# Nanobody design against a Caulobacter STY0301 family protein

The target is a STY0301 family protein from Caulobacter, possibly a single domain of it: MRRYLLSMIAVGTMMTATAAHAVQMSCPASQKSKALNAASLFDGPPEGMVELRPEEGKEKNGLLRTYWMLGDIHKAGRVPHLVCGYEDGGQVVMKLGKTVRACIRFVRTDKKGASSVFSVRCE

The starting nanobody, numbered sequentially rather than by an antibody scheme, is: EVQLVESGGGLVQPGGSLRLSCAASGGTLSSSIVGWFRQAPGKEREFVAAILVSSGSTAYADSVKGRFTISADNSKNTAYLQMNSLKPEDTAVYYCAKYKFGGEYDWGQGTLVTVSS

Here is the predicted structure of the unmutated complex.
Amino acid sequence: MRRYLLSMIAVGTMMTATAAHAVQMSCPASQKSKALNAASLFDGPPEGMVELRPEEGKEKNGLLRTYWMLGDIHKAGRVPHLVCGYEDGGQVVMKLGKTVRACIRFVRTDKKGASSVFSVRCE
Amino acid sequence: EVQLVESGGGLVQPGGSLRLSCAASGGTLSSSIVGWFRQAPGKEREFVAAILVSSGSTAYADSVKGRFTISADNSKNTAYLQMNSLKPEDTAVYYCAKYKFGGEYDWGQGTLVTVSS
């Protein structure tokens, strides 16, 4: 009789892509039925506490794009880490490989002015 | 949010040891970034140590490497700081913190550590 194996798999999908502009890594849209609502990027492991402020991009129709350029981190021989946050306070941490050049963080602002992250795509 | 309560501070002689605890309630420390910071009189709060609880990976300030050890026990929802070979320069209020996005943290109230002969 075969037993079911319970595994705590990070919800993040490991994606390998060689095409230009292809998404190589993204925050999972949900974790344990909780929606993505936050994201941060760290220079090195998150426990090192070197969080990067994202640069602001274009805003249109309540959608703000912010981003991080990762080239300087890679040149220094360090590994950028993406941290995804969920409605219950849960977090997913993902290492970003050397081929990942940037992450774009998509922020939605509702009519009351409240903001949340709904997508992060690293390419 | 998450409430953090530090304990274990006190008066200790140079060369001595203390173990600090950070008990969390109202949320879990699992899959969190948890850190210890300290603030000496007249100085800014400074980083001491942090742990990514999901992997057990740790980082330390240079001034405490080899003397302090951060750990976590998920079954007790508690993080620890073992402090060995204490020096007078380690005298400070020690704060536990849980990382929140955008450079924000949930902070404990702090526990005083005094290292004096």
């Amino acid at each position: 009789m075969r037993r079911y194996l319970l595994s705590m798999i990070a919800v993040g999908t490991m994606m390998t892509a060689t095409a230009a502009h292809a998404v190589q890594m993204s925050c999972p849209a949900s974790q344990k039925s909780k929606a993505l609502n936050a994201a941060s990027l760290f220079d090195g492991p998150p426990e090192g506490m070197v969080e990067l402020r994202p640069e602001e991009g274009k805003e249109k129709n309540g959608l703000l794009r912010t981003y991080w350029m990762l080239g300087d981190i890679h040149k220094a021989g360090r590994v950028p880490h993406l941290v995804c946050g969920y409605e219950d306070g849960g977090q997913v941490v993902m290492k970003l490989g050397k081929t990942v050049r940037a992450c774009i963080r998509f922020v939605r602002t509702d009519k009351k002015g409240a903001s949340s992250v709904f997508s992060v795509r690293c390419e | 949010e998450v409430q953090l309560v530090e304990s274990g501070g006190g008066l200790v002689q140079p060369g001595g040891s203390l173990r600090l605890s950070c008990a969390a309630s109202g949320g879990t420390l699992s899959s969190s970034i948890v850190g210890w910071f300290r603030q000496a009189p007249g100085k800014e709060r400074e980083f001491v140590a942090a742990i990514l609880v999901s992997s057990g990976s740790t980082a330390y300030a240079d001034s405490v490497k080899g003397r302090f050890t951060i750990s976590a026990d998920n079954s007790k929802n508690t993080a620890y700081l073992q402090m060995n070979s204490l020096k007078p320069e380690d005298t400070a209020v020690y704060y536990c913190a849980k990382y929140k996005f955008g450079g924000e943290y949930d902070w404990g109230q702090g526990t005083l550590v005094t290292v004096s002969s």

Nothing here comes from an assay: all structures and all effects on binding are a model's predictions.

1. What does the replacement I33Y, in the nanobody's CDR1, do to the starting design? Result: Predicted binding is greatly reduced. I33 rests against the target's P46, in a short helix, and M49, in the loop that follows. With tyrosine, the model finds no reliable way to dock the nanobody. A long ring tipped with a hydroxyl may fit poorly where a compact, branched hydrocarbon meets two nonpolar neighbors. The starting design stays as the template, the best design so far and the basis of the next candidate.

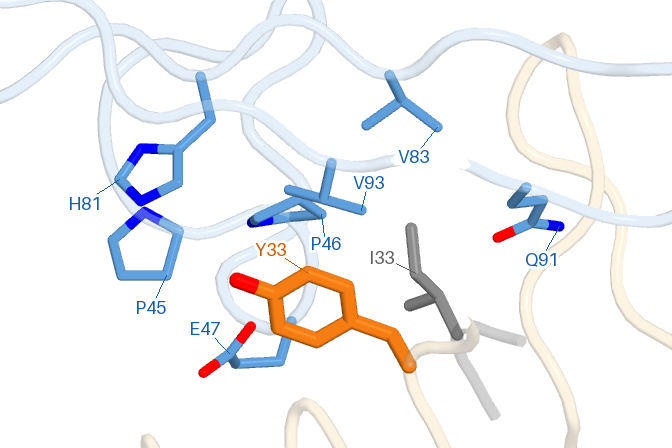
I33Y near the target's P46, E47, V83 and V93, with the old side chain in gray, the new one in orange and target residues in blue. These views use one predicted model apiece and draw its polar contacts as dashes; the text counts only contacts that most of the models share.

2. How does the nanobody fare with Y99N, F101Y, G102E and G103R, all in CDR3? Result: It ranks far lower, and its placement on the target becomes uncertain. In the template, Y99 hydrogen-bonds to the target's S40 and E51 and lies against F42. F101 covers the target's strand residues A38 to S40, V83 to G85 and Q91, while the backbones of both glycines bond to target E51. Losing the ring at 99, making 101 more polar or adding charged bulk at the glycines could each disturb this arrangement. None of the four is kept.

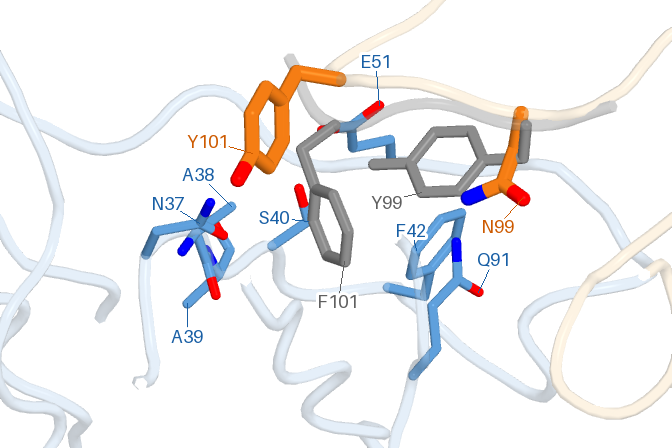
F101Y and Y99N laid onto the template's pose, with the target's A38, S40, F42, E51 and Q91.

3. What follows from pairing S57G in CDR2 with G102S in CDR3? Result: Predicted binding is improved. Glycine at 57 gives up serine's hydrogen bond to the target's E47, but the nanobody's L52 now settles against target P46 and E47. The backbone at 102, which bonded only to the target's E51, also reaches S40. Closer seating at both loops may outweigh the lost bond, although neither replacement can be credited alone. This candidate becomes the template.

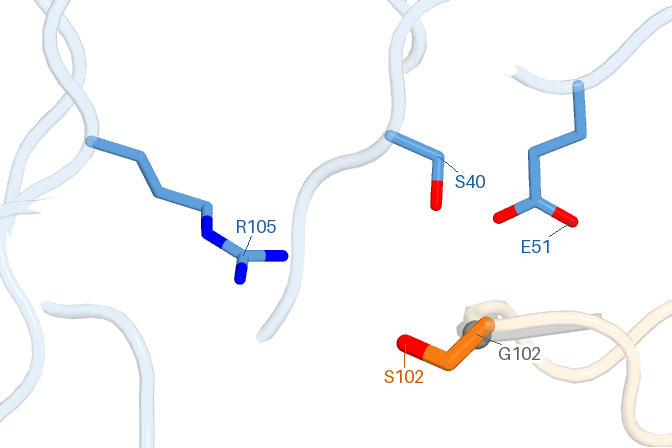
G102S beside the target's S40, E51 and R105.

4. What is the effect of S32H in CDR1? Result: Predicted binding is essentially unchanged. S32 only grazes the target's G89 and Q91, whereas the longer histidine hydrogen-bonds to the G89 backbone and leans on Q91. The added contacts bring no clear benefit, perhaps because a bond at the edge of an interface merely replaces one to water. The template keeps S32.

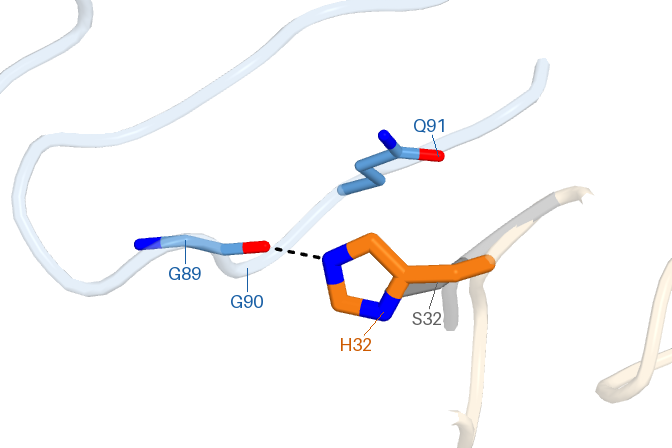
S32H with the target's G89, G90 and Q91.

5. Where does the design stand with G57A in CDR2 and Y105V in CDR3? Result: By the model, it is much less likely to bind, and no dependable complex emerges. G57 has only a glancing contact with the target's E47, while the nanobody's Y105 packs against target M49. Aromatic rings make good partners for methionine, and valine may be too short to reach it. The added methyl at 57 cannot be ruled out from this pair alone. Both replacements are dropped.

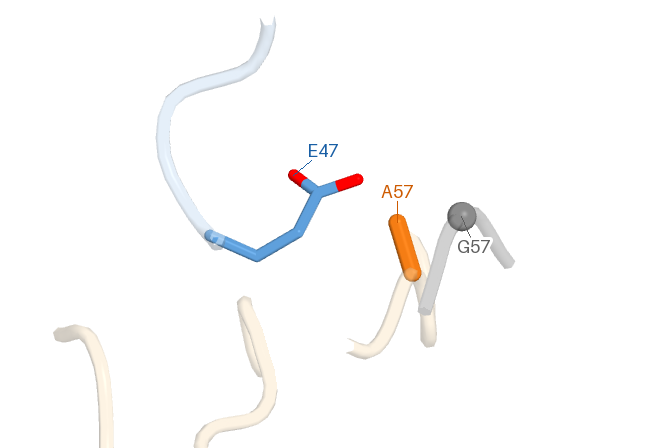
G57A next to the target's E47.

6. What happens with I51R and L52V in CDR2, plus K98H and Y105V in CDR3? Result: The candidate ranks far below the template and has no trustworthy docked position. The nanobody's I51 and K98 only brush the target, at E47 and G89 respectively, but its L52 lies against P46, E47 and V93, and its Y105 against M49. Two valines thus shorten two packing side chains. Position 51 also usually faces a nanobody's core, where arginine would be hard to bury. The causes cannot be separated, and the template stands.

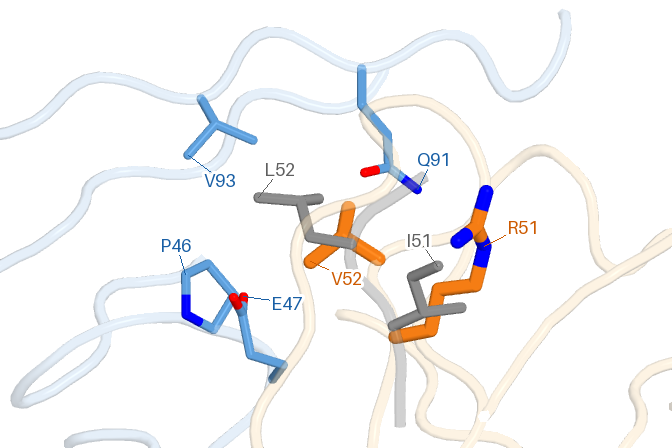
L52V and I51R near the target's P46, E47, Q91 and V93.

7. How does Y99W in CDR3 compare with the template? Result: The candidate is more likely to bind, by the model. Tryptophan gives up tyrosine's hydrogen bond to the target's S40, but keeps one to E51 and extends its packing from F42 and E51 to S40 and V83. The larger ring system probably fills this part of the strand surface better while still offering a hydrogen-bond donor. Elsewhere, the nanobody's S31 gains bonds to target G89 and Q91, I33 regains M49, and L52 leaves V93. W99 enters the template.

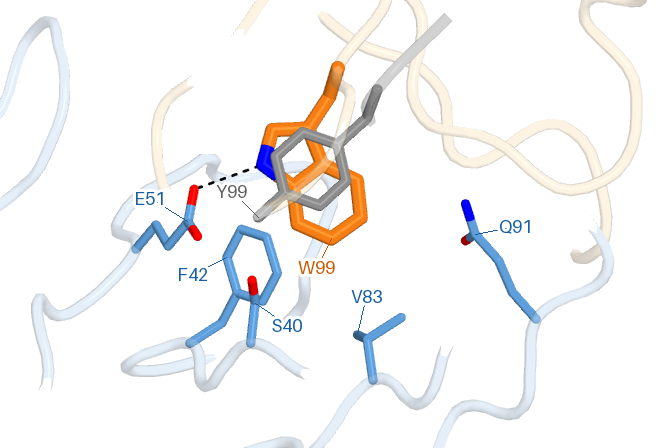
Y99W among the target's S40, F42, E51, V83 and Q91.

8. What comes of S31T and S32A in CDR1 together with S102G and E104R in CDR3? Result: This combination ranks higher, though the contacts do not explain why. T31 keeps the hydrogen bond to the target's G89 backbone but loses the one to Q91. A32 makes no lasting contact, and neither does glutamate or arginine at 104. Restored to glycine, position 102 still bonds to target S40 and E51, so those bonds do not need serine. Trading a negative charge for a positive one might suit a site containing the target's E47 and E51, but that effect is not isolated. All four replacements are carried forward.

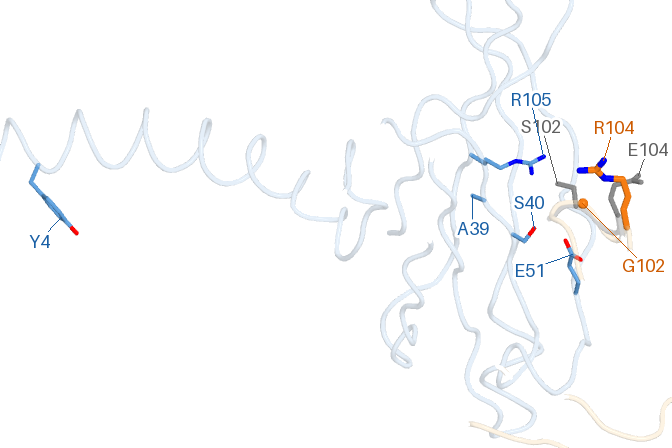
S102G and E104R with the target's Y4, S40, E51 and R105.

9. How do L52A and G57L in CDR2, with G102Y and Y105N in CDR3, affect the design? Result: Predicted binding is sharply reduced, and the model cannot settle on a complex. Alanine and asparagine remove much of the surface that L52 and Y105 present to the target's E47 and M49. Leucine and tyrosine add bulk at two glycines, one of which holds its backbone against target S40 and E51. Lost packing and crowding are both plausible causes. The template is retained.

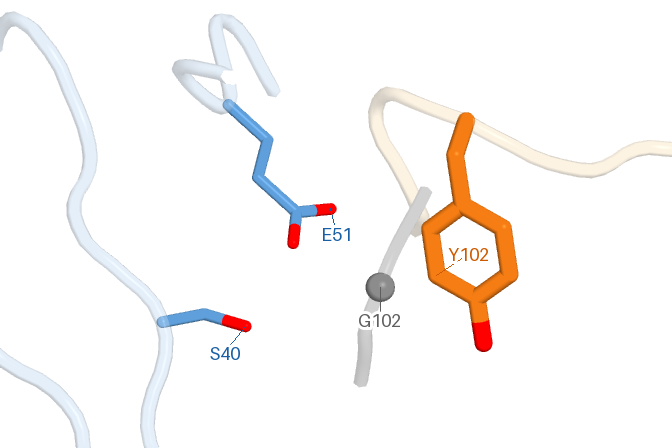
G102Y laid onto the template's pose, beside the target's S40 and E51.

10. What does the model make of L52R in CDR2 with W99V in CDR3? Result: It ranks the pair much lower and docks the candidate without confidence. Valine can neither span the target's S40, F42 and V83 as W99 does nor hydrogen-bond to E51. Arginine at 52 could in principle pair with target E47, which leucine packs against, but no such benefit is evident in this combination. Neither replacement is adopted.

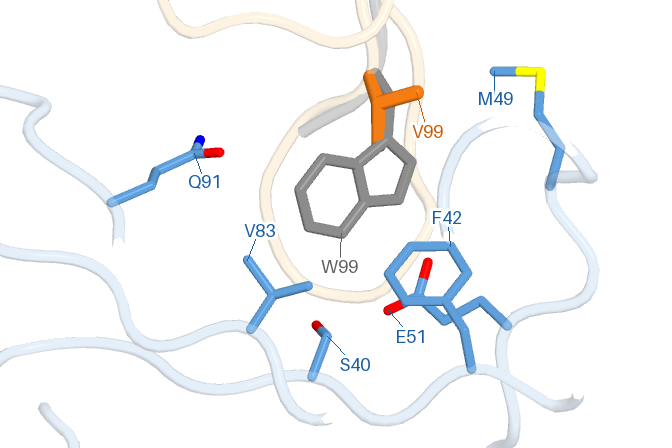
W99V laid onto the template's pose, among the target's S40, F42, M49, E51 and V83.

11. What difference does G103S in CDR3 make? Result: The ranking is about level with the template's. Serine preserves the backbone bond to the target's E51 and adds another through its hydroxyl, while the nanobody's L52 picks up contact with target P46. There seems to be room for a small side chain, but the new bond may only repay the cost of displacing water. G103 stays.

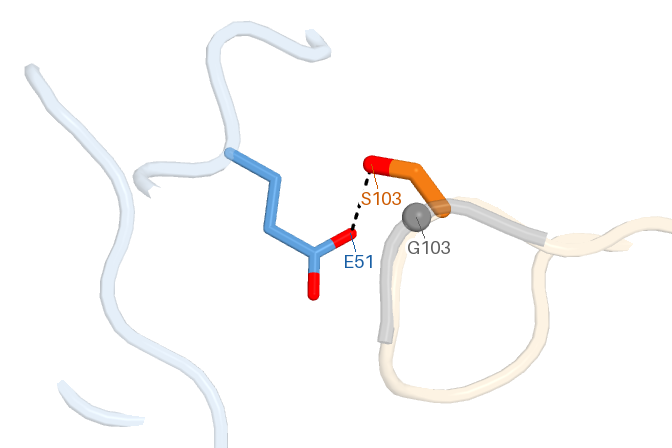
G103S beside the target's E51.

12. How does a candidate with I33M in CDR1, I51L in CDR2, and F101L and G102P in CDR3 perform? Result: It is far less likely to bind, by the model, and its docking is unresolved. I33M reshapes the side chain facing the target's P46 and M49, while I51L alters one that hardly meets the target. F101L removes the flat ring that covers the target's strands. Proline has no backbone NH and restricts the loop's shape, so it could disrupt the bonds from 102 to target S40 and E51. No single cause is established, and all four are discarded.

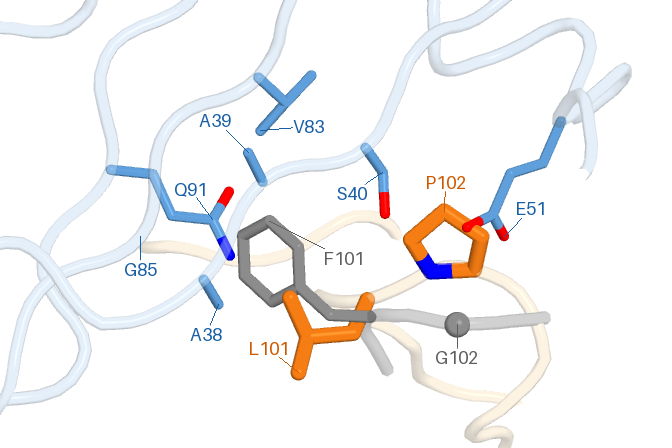
F101L and G102P laid onto the template's pose, with the target's A38, S40, E51, V83 and Q91.

13. What is the outcome of G103A in CDR3? Result: Predicted binding is effectively unchanged. Alanine makes the same backbone bond to the target's E51 as glycine does. Together with the serine result, this suggests that the backbone does the work at 103 and a small side chain matters little. The template remains as it is.

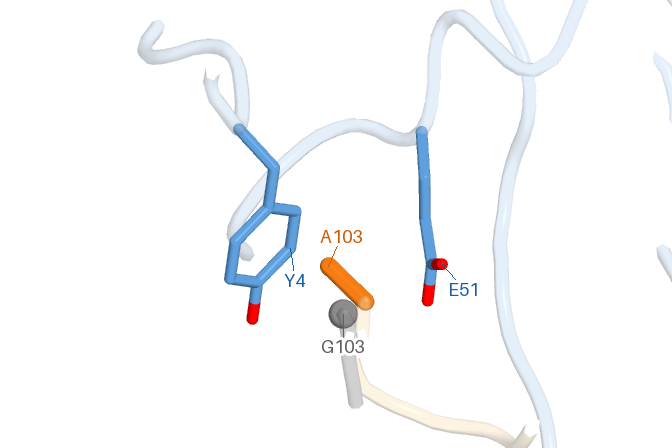
G103A with the target's Y4 and E51, the old nanobody laid onto the new pose.

14. What does W99M do in CDR3? Result: Predicted binding is reduced by a wide margin. Methionine still touches the target's F42 and reaches M49, but loses the packing on S40, E51 and V83 and the hydrogen bond to E51. The nanobody's F101 also slips off target C84. Hydrophobicity alone appears insufficient here: tyrosine and tryptophan both supply a rigid ring and a donor, and methionine supplies neither. W99 is kept.

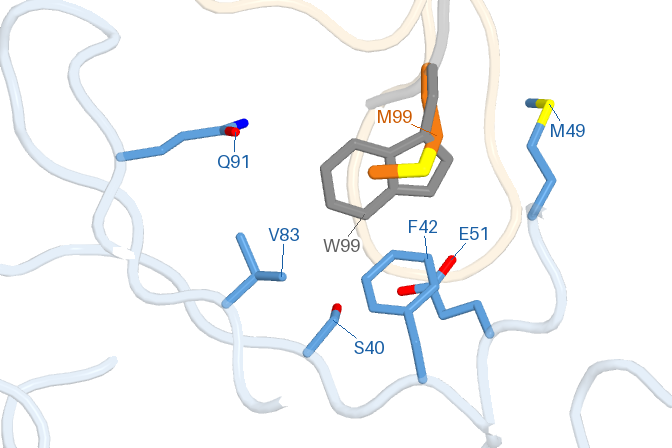
W99M among the target's S40, F42, M49, E51 and V83.

15. How do G103E and Y105K in CDR3 fare together? Result: The candidate ranks far lower, with no credible binding position. Glutamate at 103 would put a negative charge beside the target's E51, whose bond to this backbone survives with serine or alanine. Lysine at 105 removes the ring from target M49 and introduces a charge near that nonpolar side chain. Either could be responsible, and neither is carried forward.

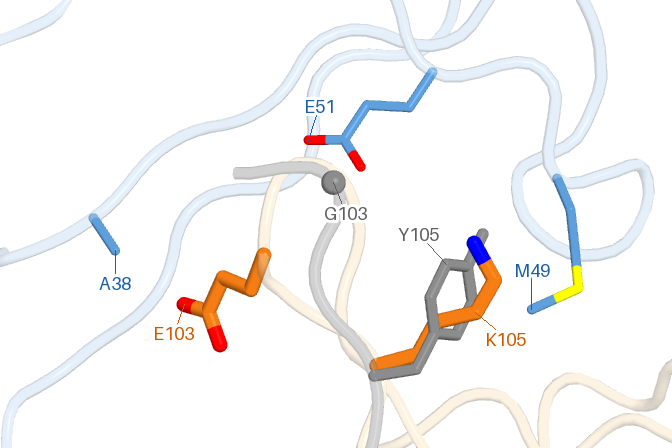
Y105K and G103E laid onto the template's pose, near the target's A38, M49 and E51.

16. What does G57A in CDR2 do on its own? Result: The model finds it about as likely to bind as the template. The new methyl packs against the target's E47 while the nanobody's L52 loses that contact, which looks like an even trade. This points to Y105V as the likelier problem in candidate 5, although the template has changed since then. G57 is retained.

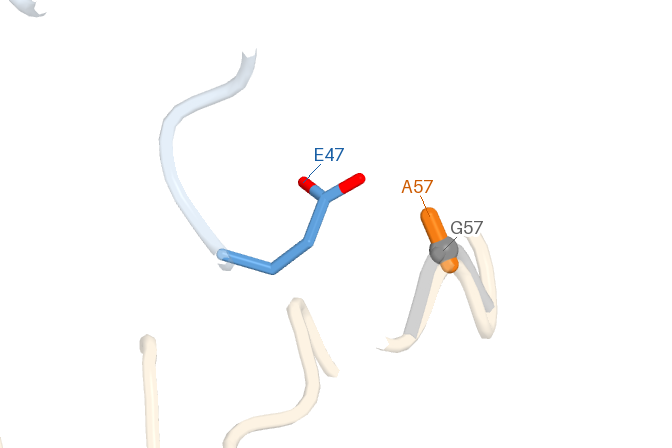
G57A against the target's E47.

The best design overall is candidate 8, which ranks far above the start and has a confidently predicted interface. It differs from the start by S31T, S32A, S57G, Y99W and E104R: EVQLVESGGGLVQPGGSLRLSCAASGGTLSTAIVGWFRQAPGKEREFVAAILVSSGGTAYADSVKGRFTISADNSKNTAYLQMNSLKPEDTAVYYCAKWKFGGRYDWGQGTLVTVSS

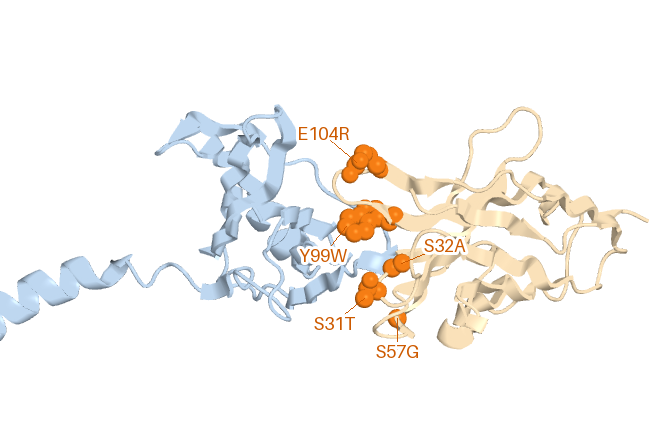
The final complex, with the target in pale blue, the nanobody in pale orange and side chains that differ from the start as orange spheres.

Against this target, the predictions favor an aromatic CDR3 laid across the strands. Tryptophan does best among the residues tried at nanobody position 99, covering target S40, F42 and V83 and bonding to E51. F101 makes the broadest contact, though it is never replaced alone. Positions 102 and 103 suit small residues that leave the backbone free to bond to target S40 and E51: glycine or serine at 102, and glycine, alanine or serine at 103.

Around the target's M49, the predictions favor keeping the nonpolar cluster of nanobody I33, A50 and Y105 with framework F37 and F47. The nanobody's A50, L52 and A59 pack against target E47, with glycine or alanine acceptable at 57, and T31 bonds to the target's G89 backbone. Extra hydrogen bonds from 32 or 103 bring no clear predicted gain.

The clearest replacements to avoid are tyrosine at 33 and methionine at 99. The predictions also disfavor every candidate that replaces L52 or Y105, or puts a bulky, charged or proline residue at 102 or 103, though that evidence comes only from combined replacements.